# Side-chain replacements in an antibody against a rhodanese domain

The target is a bacterial rhodanese domain-containing protein. The antibody Fv studied here binds, in the model, at a largely helical site where hydrophobic and acidic side chains lie close together.

Target sequence: MKLGYTDVYCFRGGIPEWRSFSYPMVVNEASMKMRIKKLKPKKLAKLMKKTDIFVVDVRPKDFKRDSSFIIGSIHCPLLDLTERYHEFPKDKQIVLTDWAMRQSPLAAKYLINEGYPVIGVLKGGIERWKHDNLPVENR

Starting antibody: VH: QVQLVQSGAEVKKPGSSVKVSCKASGGTFSRSRFSWVRQAPGQGLEWMGGILLVFLLRNYAQKFQGRVTITADESTSTAYMELSSLRSEDTAVYYCARWIESRPGKPKEYWGRGTLVTVSS VL: DIQMTQSPSTLSASVGDRVTITCRASEGIDDSVAWYQQKPGKAPKLLIYKASTLASGVPSRFSGSRSGTEFTLTISSLQPDDFATYYCQQHASSPYTFGGGTKVEIK

Structure prediction before any mutation:
Amino acid sequence: MKLGYTDVYCFRGGIPEWRSFSYPMVVNEASMKMRIKKLKPKKLAKLMKKTDIFVVDVRPKDFKRDSSFIIGSIHCPLLDLTERYHEFPKDKQIVLTDWAMRQSPLAAKYLINEGYPVIGVLKGGIERWKHDNLPVENR
Amino acid sequence: QVQLVQSGAEVKKPGSSVKVSCKASGGTFSRSRFSWVRQAPGQGLEWMGGILLVFLLRNYAQKFQGRVTITADESTSTAYMELSSLRSEDTAVYYCARWIESRPGKPKEYWGRGTLVTVSS
Amino acid sequence: DIQMTQSPSTLSASVGDRVTITCRASEGIDDSVAWYQQKPGKAPKLLIYKASTLASGVPSRFSGSRSGTEFTLTISSLQPDDFATYYCQQHASSPYTFGGGTKVEIK
Repeated sequence: MKLGYTDVYCFRGGIPEWRSFSYPMVVNEASMKMRIKKLKPKKLAKLMKKTDIFVVDVRPKDFKRDSSFIIGSIHCPLLDLTERYHEFPKDKQIVLTDWAMRQSPLAAKYLINEGYPVIGVLKGGIERWKHDNLPVENR
Repeated sequence: QVQLVQSGAEVKKPGSSVKVSCKASGGTFSRSRFSWVRQAPGQGLEWMGGILLVFLLRNYAQKFQGRVTITADESTSTAYMELSSLRSEDTAVYYCARWIESRPGKPKEYWGRGTLVTVSS
Repeated sequence: DIQMTQSPSTLSASVGDRVTITCRASEGIDDSVAWYQQKPGKAPKLLIYKASTLASGVPSRFSGSRSGTEFTLTISSLQPDDFATYYCQQHASSPYTFGGGTKVEIK
């Protein structure tokens, strides 16, 4: 898979990291066609009451804006995902989240390509979850 | 075999910048994690930063934040480390290292031979 | 950042000795530790990863172990080729910090 050498990374953390690379002109058509479902916070909250959903938060280890997490979620920074994803259950539905949905779609696509049952990303991230007054815990 | 060829030794004046290259052969470049590690004369190994190409993510040791920039060019299979505002204490051998997990749980590690950067007035 | 405190800094030993080098992590890192050997003028060479797994081509006299946040590299019977400097490194969380190193010298 060629990782988003065109449009997918332009919003990551507000830093144009991939724009500073010499990118290939050809984009992988398979990764462009993969669409990730975006679950509204209240929909995800309802699903979590009915089903044992594995929620993964991919925010960086040093994310200073907010230290709160969805209750029961696993913190696996995106930087560490490629070495830690083997620890994730293959028999539970998986949802990815971050602060504002900038990075969670990348994590979702990666896990889907590795055969994990990802059902979506949290629409609007933790920011919207908190705006909707849904429960969190501090870590 | 996978090899890492680093750019040649450099002599720099304080306040200038250096950009060290690390050309990789073999393996899938875009699935690599590159690290830059330096070693001052007679000193230990110091991790400076890295780039995970799968997600185009960079992370730098706090000591170098603001002075170091790590980049990569897939078309030439080359990783770069640029260090600015050089000081005499930046005199060191700079290594690139490449971690490849072509299969889950089976990492392979490769190191360049190092690039001596000397900072003198 | 995770700190790796390595000891001793220098160790004098004879061929045939059992050598033990220790690293302590500042927080829980499971088994995410690698050990390296470095000879003068050369790049580091991976010996152990995941705390205890030998890298390809590494002699079986090298072994690694873990107790909580304390990690140990052992050389069961020191050989002439083993006089070098050894480093631990954590791989659990970026930045991937090194220990301070242990120079193993001939007695």

The structures and binding effects described here all come from computation, and none is an experimental measurement. HC and LC mark the antibody's heavy and light chains, each numbered sequentially, and residues without either label belong to the target.

At the start, CDR-H2 lays HC Leu52, HC Val54, HC Phe55 and HC Leu57 over a patch formed by Leu78, Leu79, Leu81, Thr82, Leu106 and Tyr110. In CDR-H1, HC Arg31 forms a salt bridge with Glu114, while HC Arg33 forms one with Glu83 and hydrogen-bonds to the Leu79 backbone. Each candidate is built on and compared with the template, the best design so far.

## HC Leu56Gly

HC Leu56Gly ranks far worse than the template. The CDR-H2 leucine rests against target Phe21, and with glycine there the model finds no reliable binding arrangement. Losing the side chain removes hydrophobic surface and may also loosen the loop.

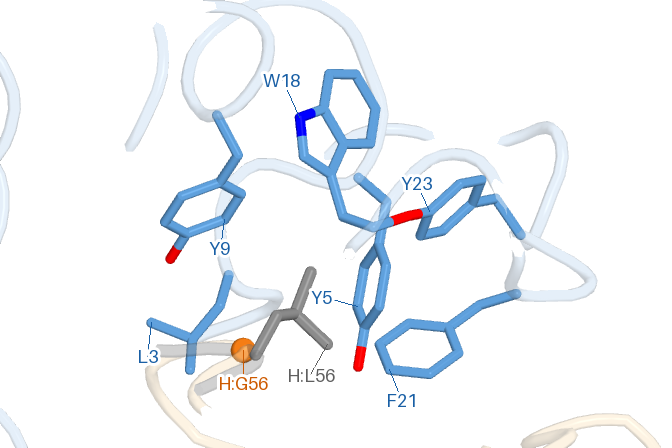
HC Leu56Gly overlaid on the template's pose near Trp18 and Phe21, with the old side chain gray, the new one orange and target residues blue. In every panel, a dashed line is a polar contact in that particular model; the text goes by what most predictions agree on, which may be fewer bonds.

## HC Leu53Asp + HC Leu57Phe

Predicted affinity is much lower with HC Leu53Asp + HC Leu57Phe, and the complex is uncertain. HC Leu53 has no lasting target contact, whereas HC Leu57 nestles against Leu78 and Leu79. A rigid ring may fit there poorly, or the new charge may disturb this hydrophobic loop.

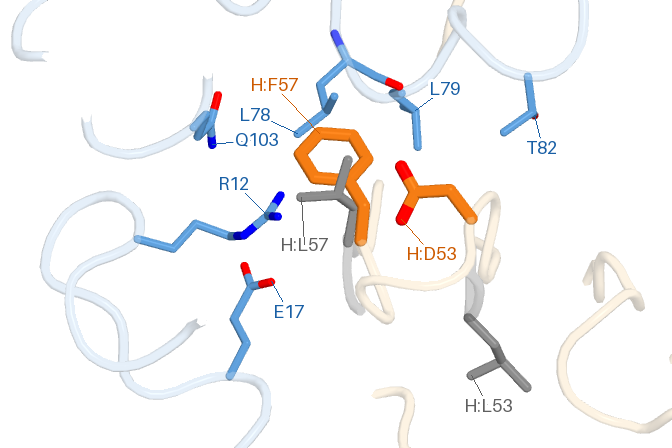
HC Leu53Asp + HC Leu57Phe on the template's pose, with target Leu78, Leu79 and Thr82.

## HC Arg31Tyr + HC Leu57Tyr

HC Arg31Tyr + HC Leu57Tyr comes out far behind in the prediction, with no dependable placement. The candidate gives up the charge that pairs with Glu114 and again puts a ring where leucine meets Leu78 and Leu79. Either could be responsible.

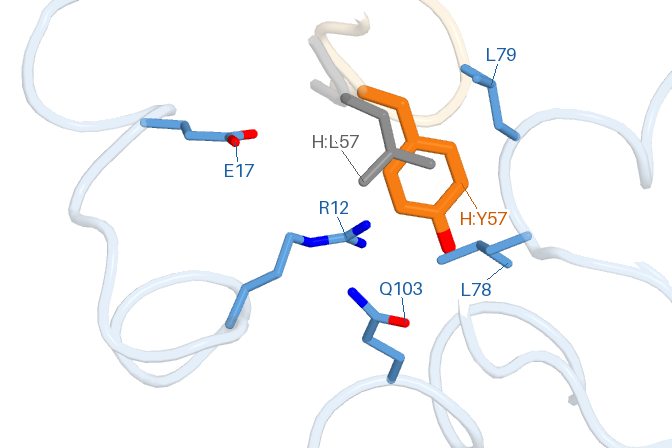
HC Leu57Tyr on the template's pose, near target Leu78 and Leu79.

## HC Leu56Ala + HC Leu57Phe + HC Arg58Thr

The combination HC Leu56Ala + HC Leu57Phe + HC Arg58Thr ranks far lower and fails to dock convincingly. Both CDR-H2 residues that touch Phe21, HC Leu56 and HC Arg58, become smaller, while the one against Leu78 and Leu79 grows. Their effects cannot be separated.

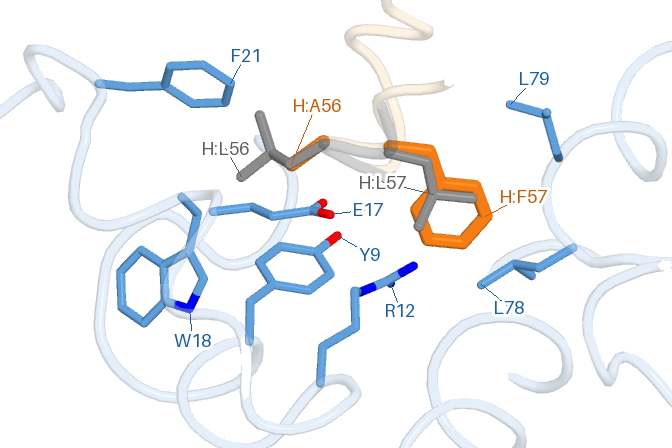
HC Leu56Ala and HC Leu57Phe on the template's pose, with target Phe21, Leu78 and Leu79.

## HC Leu56Glu + HC Leu57Tyr + LC Ser94Gly

HC Leu56Glu + HC Leu57Tyr + LC Ser94Gly is predicted to bind much more weakly, and its position is unresolved. LC Ser94, in CDR-L3, only grazes Leu79. The likelier costs are a charge replacing the leucine beside Phe21 and another aromatic ring at HC 57.

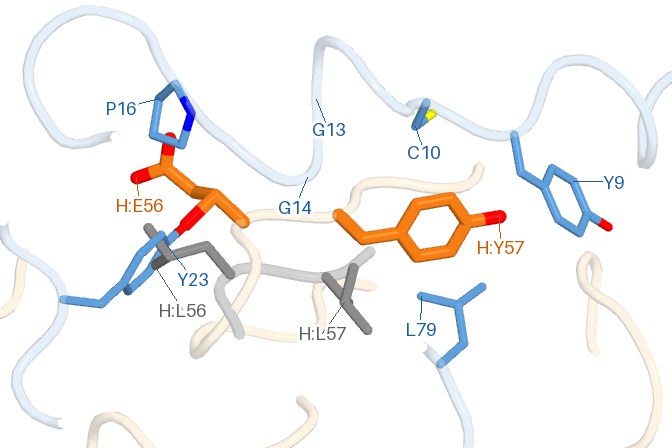
HC Leu56Glu and HC Leu57Tyr, with target Tyr9, Tyr23 and Leu79.

## HC Ser30Tyr + LC Glu27Leu

With HC Ser30Tyr + LC Glu27Leu, the ranking is essentially unchanged. Neither original residue, in CDR-H1 and CDR-L1 respectively, holds a steady contact. The antibody moves and the tyrosine reaches Val27, while the leucine stays unengaged. An added contact need not bring a gain, and the template stays.

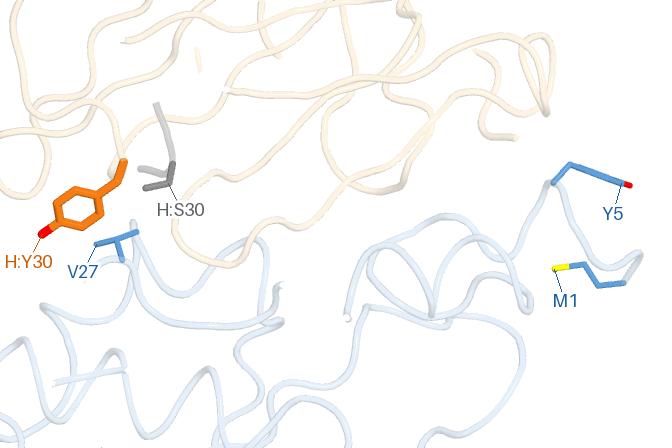
HC Ser30Tyr with target Met1, Tyr5 and Val27.

## LC Ser32Arg

LC Ser32Arg ranks better and becomes the template. The short CDR-L1 serine has no stable partner, but arginine reaches Glu87 and forms a salt bridge. As the antibody resettles, LC Glu27 pairs with Lys61 and HC Leu52 meets Thr82. The gain probably reflects both the new charge pair and this adjustment.

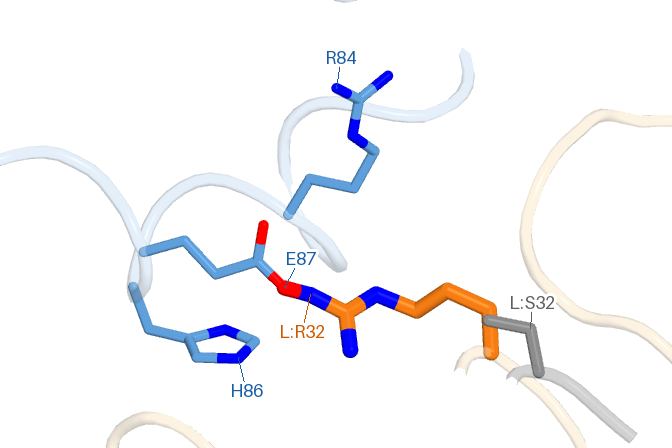
LC Ser32Arg with target Arg84, His86 and Glu87.

## HC Ser30Gln + LC Glu27Trp + LC Ser94Lys

HC Ser30Gln + LC Glu27Trp + LC Ser94Lys falls far behind in the prediction, leaving no trustworthy complex. HC Ser30 has no contact to lose, but tryptophan cannot keep LC Glu27's new salt bridge to Lys61. A long lysine may also crowd the spot where LC Ser94 brushes Leu79 and Asp80.

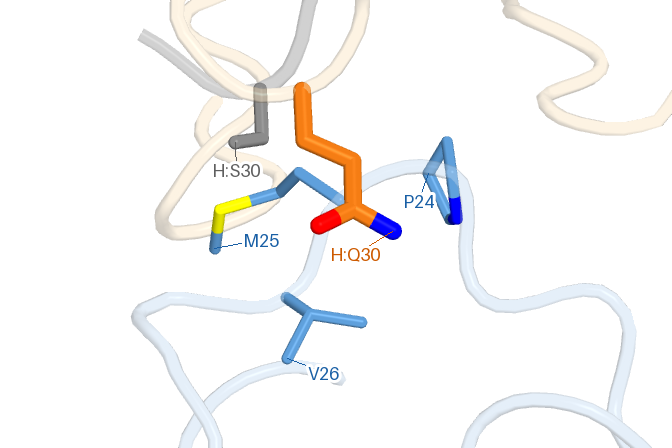
HC Ser30Gln on the template's pose, near target Pro24, Met25 and Val26.

## LC Ser93Thr + LC Tyr96Val

The CDR-L3 pair LC Ser93Thr + LC Tyr96Val ranks much worse. Threonine hydrogen-bonds to Lys61, which serine simply leans against. However, valine loses the tyrosine's hydrogen bond to Asp80, and the repositioned antibody loses the bridge from LC Glu27 to Lys61. These losses plausibly outweigh the new bond.

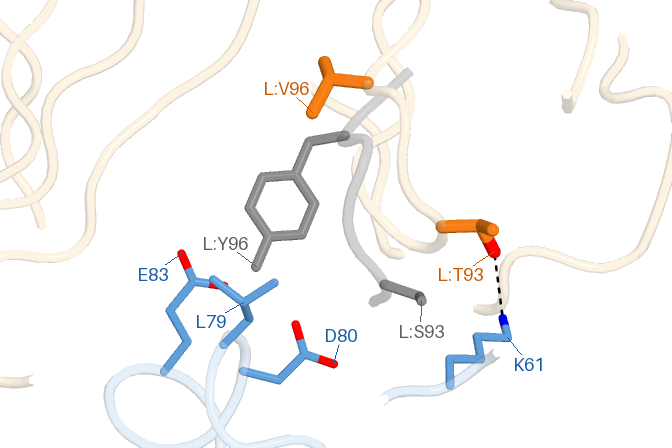
LC Ser93Thr + LC Tyr96Val with target Lys61, Asp80 and Glu83.

## HC Arg103Pro + LC Tyr96Arg

HC Arg103Pro + LC Tyr96Arg is predicted to bind more tightly, and both replacements enter the template. LC 96 trades its hydrogen bond to Asp80 for a salt bridge to Glu83, suggesting that a long cation suits this acidic stretch. Neither residue at HC 103 engages the target, though proline could help by stiffening CDR-H3. The altered pose also brings HC Glu101 against the like-charged Glu83.

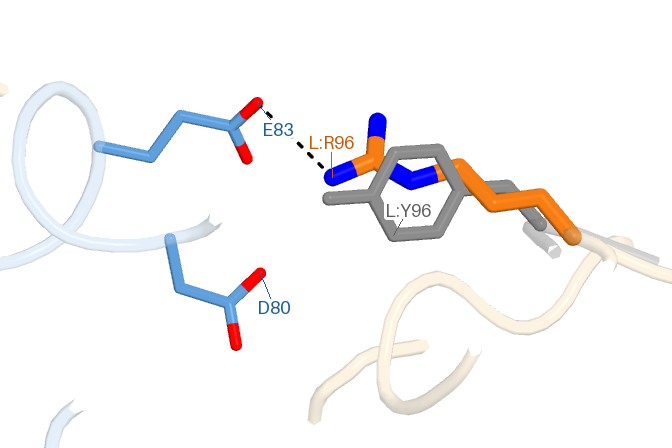
LC Tyr96Arg with target Asp80 and Glu83, the earlier antibody overlaid on the new pose.

## HC Phe55Asp + HC Arg58Asn + HC Gly105Ala

Predicted affinity drops sharply for HC Phe55Asp + HC Arg58Asn + HC Gly105Ala, and no credible pose emerges. HC Arg58 now only skims Ser20 and Ser22, as HC Gly105 does His86. HC Phe55, however, sits among Leu78, Leu81, Leu106 and Tyr110. Burying a carboxylate in such surroundings is costly, making that replacement the main suspect.

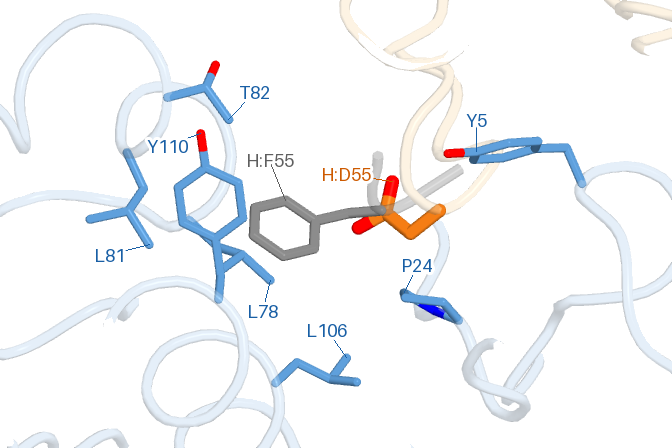
HC Phe55Asp on the template's pose, with target Leu78, Leu81, Leu106 and Tyr110.

## HC Trp99Leu

HC Trp99Leu ranks about level with the template and is not kept. Leucine lies against Glu83 as the CDR-H3 tryptophan does, although the antibody shifts and HC Pro104 leaves His86. The large ring appears dispensable for this contact.

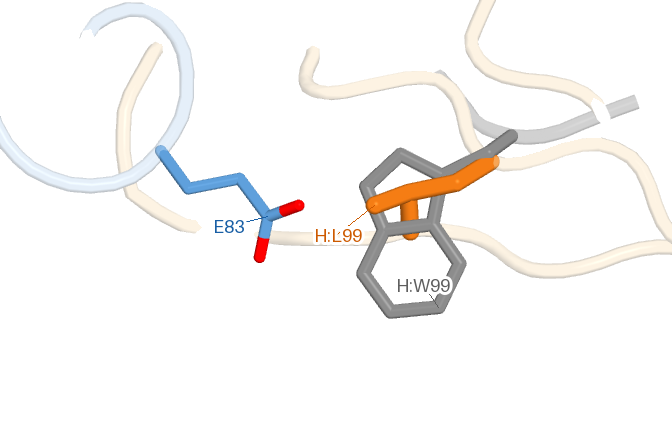
HC Trp99Leu beside target Glu83.

## HC Leu57Gly + HC Asn59Asp + LC Arg96Ser

HC Leu57Gly + HC Asn59Asp + LC Arg96Ser ranks far lower, with no well-defined complex. Glycine strips away the side chain covering Leu78 and Leu79, aspartate puts a charge where asparagine touches Leu79, and serine gives up the Glu83 salt bridge. Any of these could contribute.

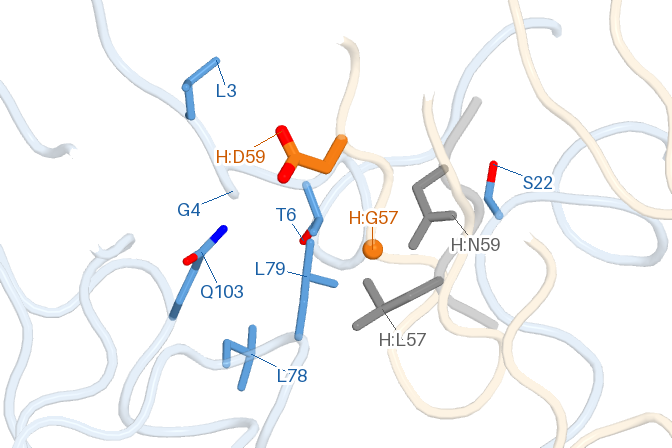
HC Leu57Gly + HC Asn59Asp with target Ser22, Leu78 and Leu79.

## HC Arg31Lys + LC Ala92Asp

Predicted affinity hardly changes with HC Arg31Lys + LC Ala92Asp, so the template stands. In a shifted pose, lysine keeps only a faint contact with Glu114 in place of arginine's salt bridge. In CDR-L3, aspartate pairs with Lys61, where alanine just brushes Lys61 and Asp80. The changes may cancel, or both may matter little.

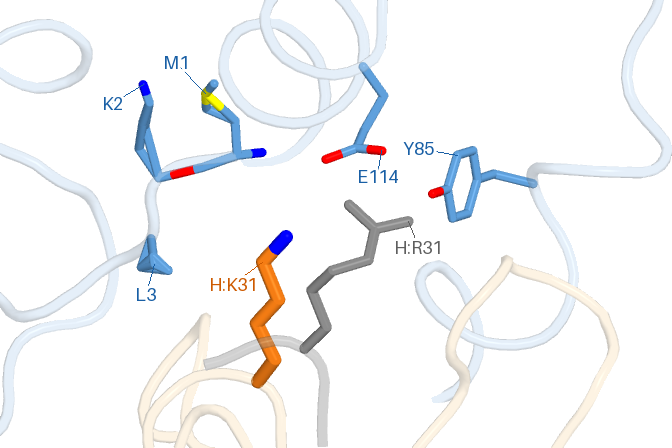
HC Arg31Lys with target Tyr85 and Glu114.

## HC Trp99Leu + HC Glu101Val

HC Trp99Leu + HC Glu101Val ranks worse. Leucine still touches Glu83, while valine exchanges the glutamate's contact with Glu83 for one with Thr82, which HC Val54 also reaches. Since HC Trp99Leu alone is neutral, the cost points to valine or to the pairing. The contacts do not explain it, as removing a like-charge encounter would ordinarily help.

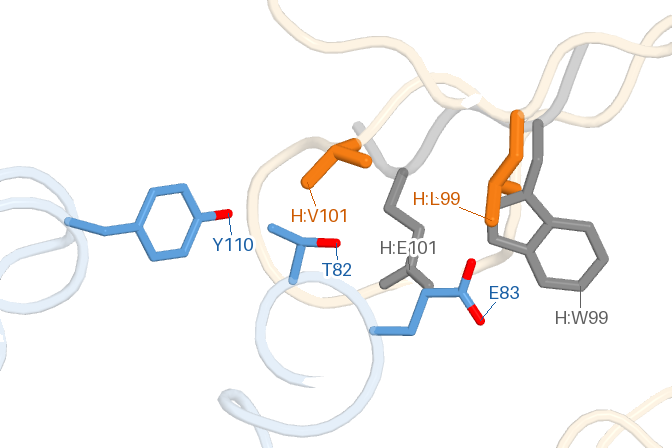
HC Trp99Leu + HC Glu101Val with target Thr82, Glu83 and Tyr110, the earlier antibody overlaid on the new pose.

## HC Phe55Leu + HC Leu56Thr

HC Phe55Leu + HC Leu56Thr comes out well behind in the prediction, by a large margin. The antibody moves, and the new leucine keeps Leu78, Leu106 and Tyr110 but swaps Leu81 for Thr82. It may fill the patch less completely than a ring. Neither residue at HC 56 has a steady contact now, so any cost there is probably through loop shape.

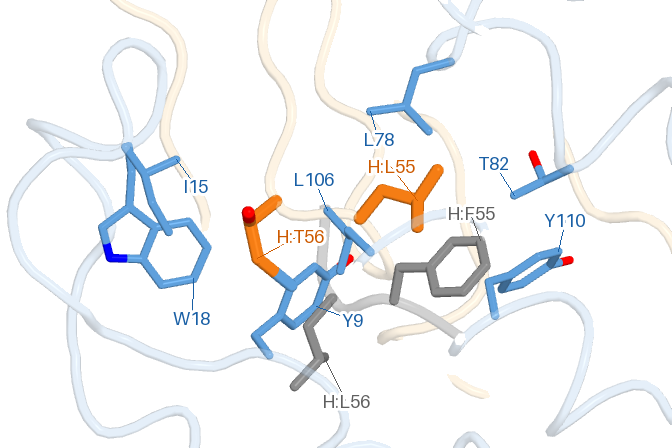
HC Phe55Leu + HC Leu56Thr with target Leu78, Thr82, Leu106 and Tyr110.

## HC Arg31Lys + LC Ala92Trp + LC Ser93Asp

HC Arg31Lys + LC Ala92Trp + LC Ser93Asp ranks higher, and all three replacements are kept. Lysine again loses the salt bridge to Glu114. Tryptophan turns alanine's glancing contact into close packing against Lys61, with a backbone hydrogen bond, and aspartate touches Lys61 as serine does. A broad ring suits lysine's long aliphatic stem, so CDR-L3 is the likely source of the gain, though no replacement is isolated.

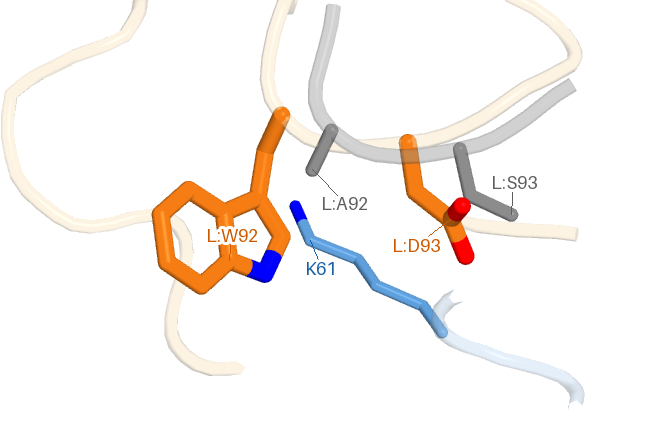
LC Ala92Trp + LC Ser93Asp beside target Lys61.

## The resulting antibody

The best design carries HC Arg31Lys + HC Arg103Pro + LC Ser32Arg + LC Ala92Trp + LC Ser93Asp + LC Tyr96Arg. It ranks far better than the start, and its interface is modelled with confidence.

Final sequence: VH: QVQLVQSGAEVKKPGSSVKVSCKASGGTFSKSRFSWVRQAPGQGLEWMGGILLVFLLRNYAQKFQGRVTITADESTSTAYMELSSLRSEDTAVYYCARWIESPPGKPKEYWGRGTLVTVSS VL: DIQMTQSPSTLSASVGDRVTITCRASEGIDDRVAWYQQKPGKAPKLLIYKASTLASGVPSRFSGSRSGTEFTLTISSLQPDDFATYYCQQHWDSPRTFGGGTKVEIK

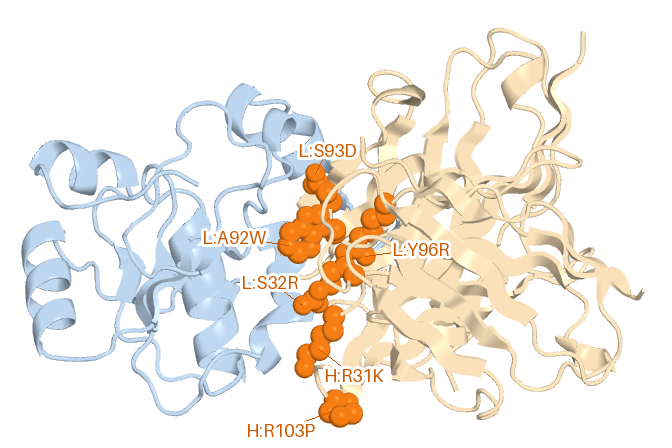
The final complex, with the target pale blue, the antibody pale orange and the changed side chains as orange spheres.

## What the predictions favor against this target

The predictions favor an intact hydrophobic CDR-H2. HC Phe55 supplies a ring for Leu78, Leu81, Leu106 and Tyr110, and HC Leu57 an aliphatic side chain for Leu78 and Leu79, supported by HC Leu52 and HC Val54. Every candidate altering HC 55, 56 or 57 ranks far lower, although only HC Leu56Gly is tested alone. Charges or smaller residues at HC 55 and 56, and rings or glycine at HC 57, are best avoided.

The target's acidic side favors long, positive side chains. HC Arg33 and LC Arg96 pair with Glu83, while LC Arg32 and LC Lys50 pair with Glu87. Short residues at LC 96 appear only in much lower-ranking candidates. The Glu114 bridge seems expendable, whereas HC Glu101 is worth keeping despite its nearness to Glu83.

At Lys61, the preferred combination is a large aromatic residue at LC 92 beside aspartate at LC 93. Overall, the predictions reward preserving the hydrophobic center and building light-chain contacts around it.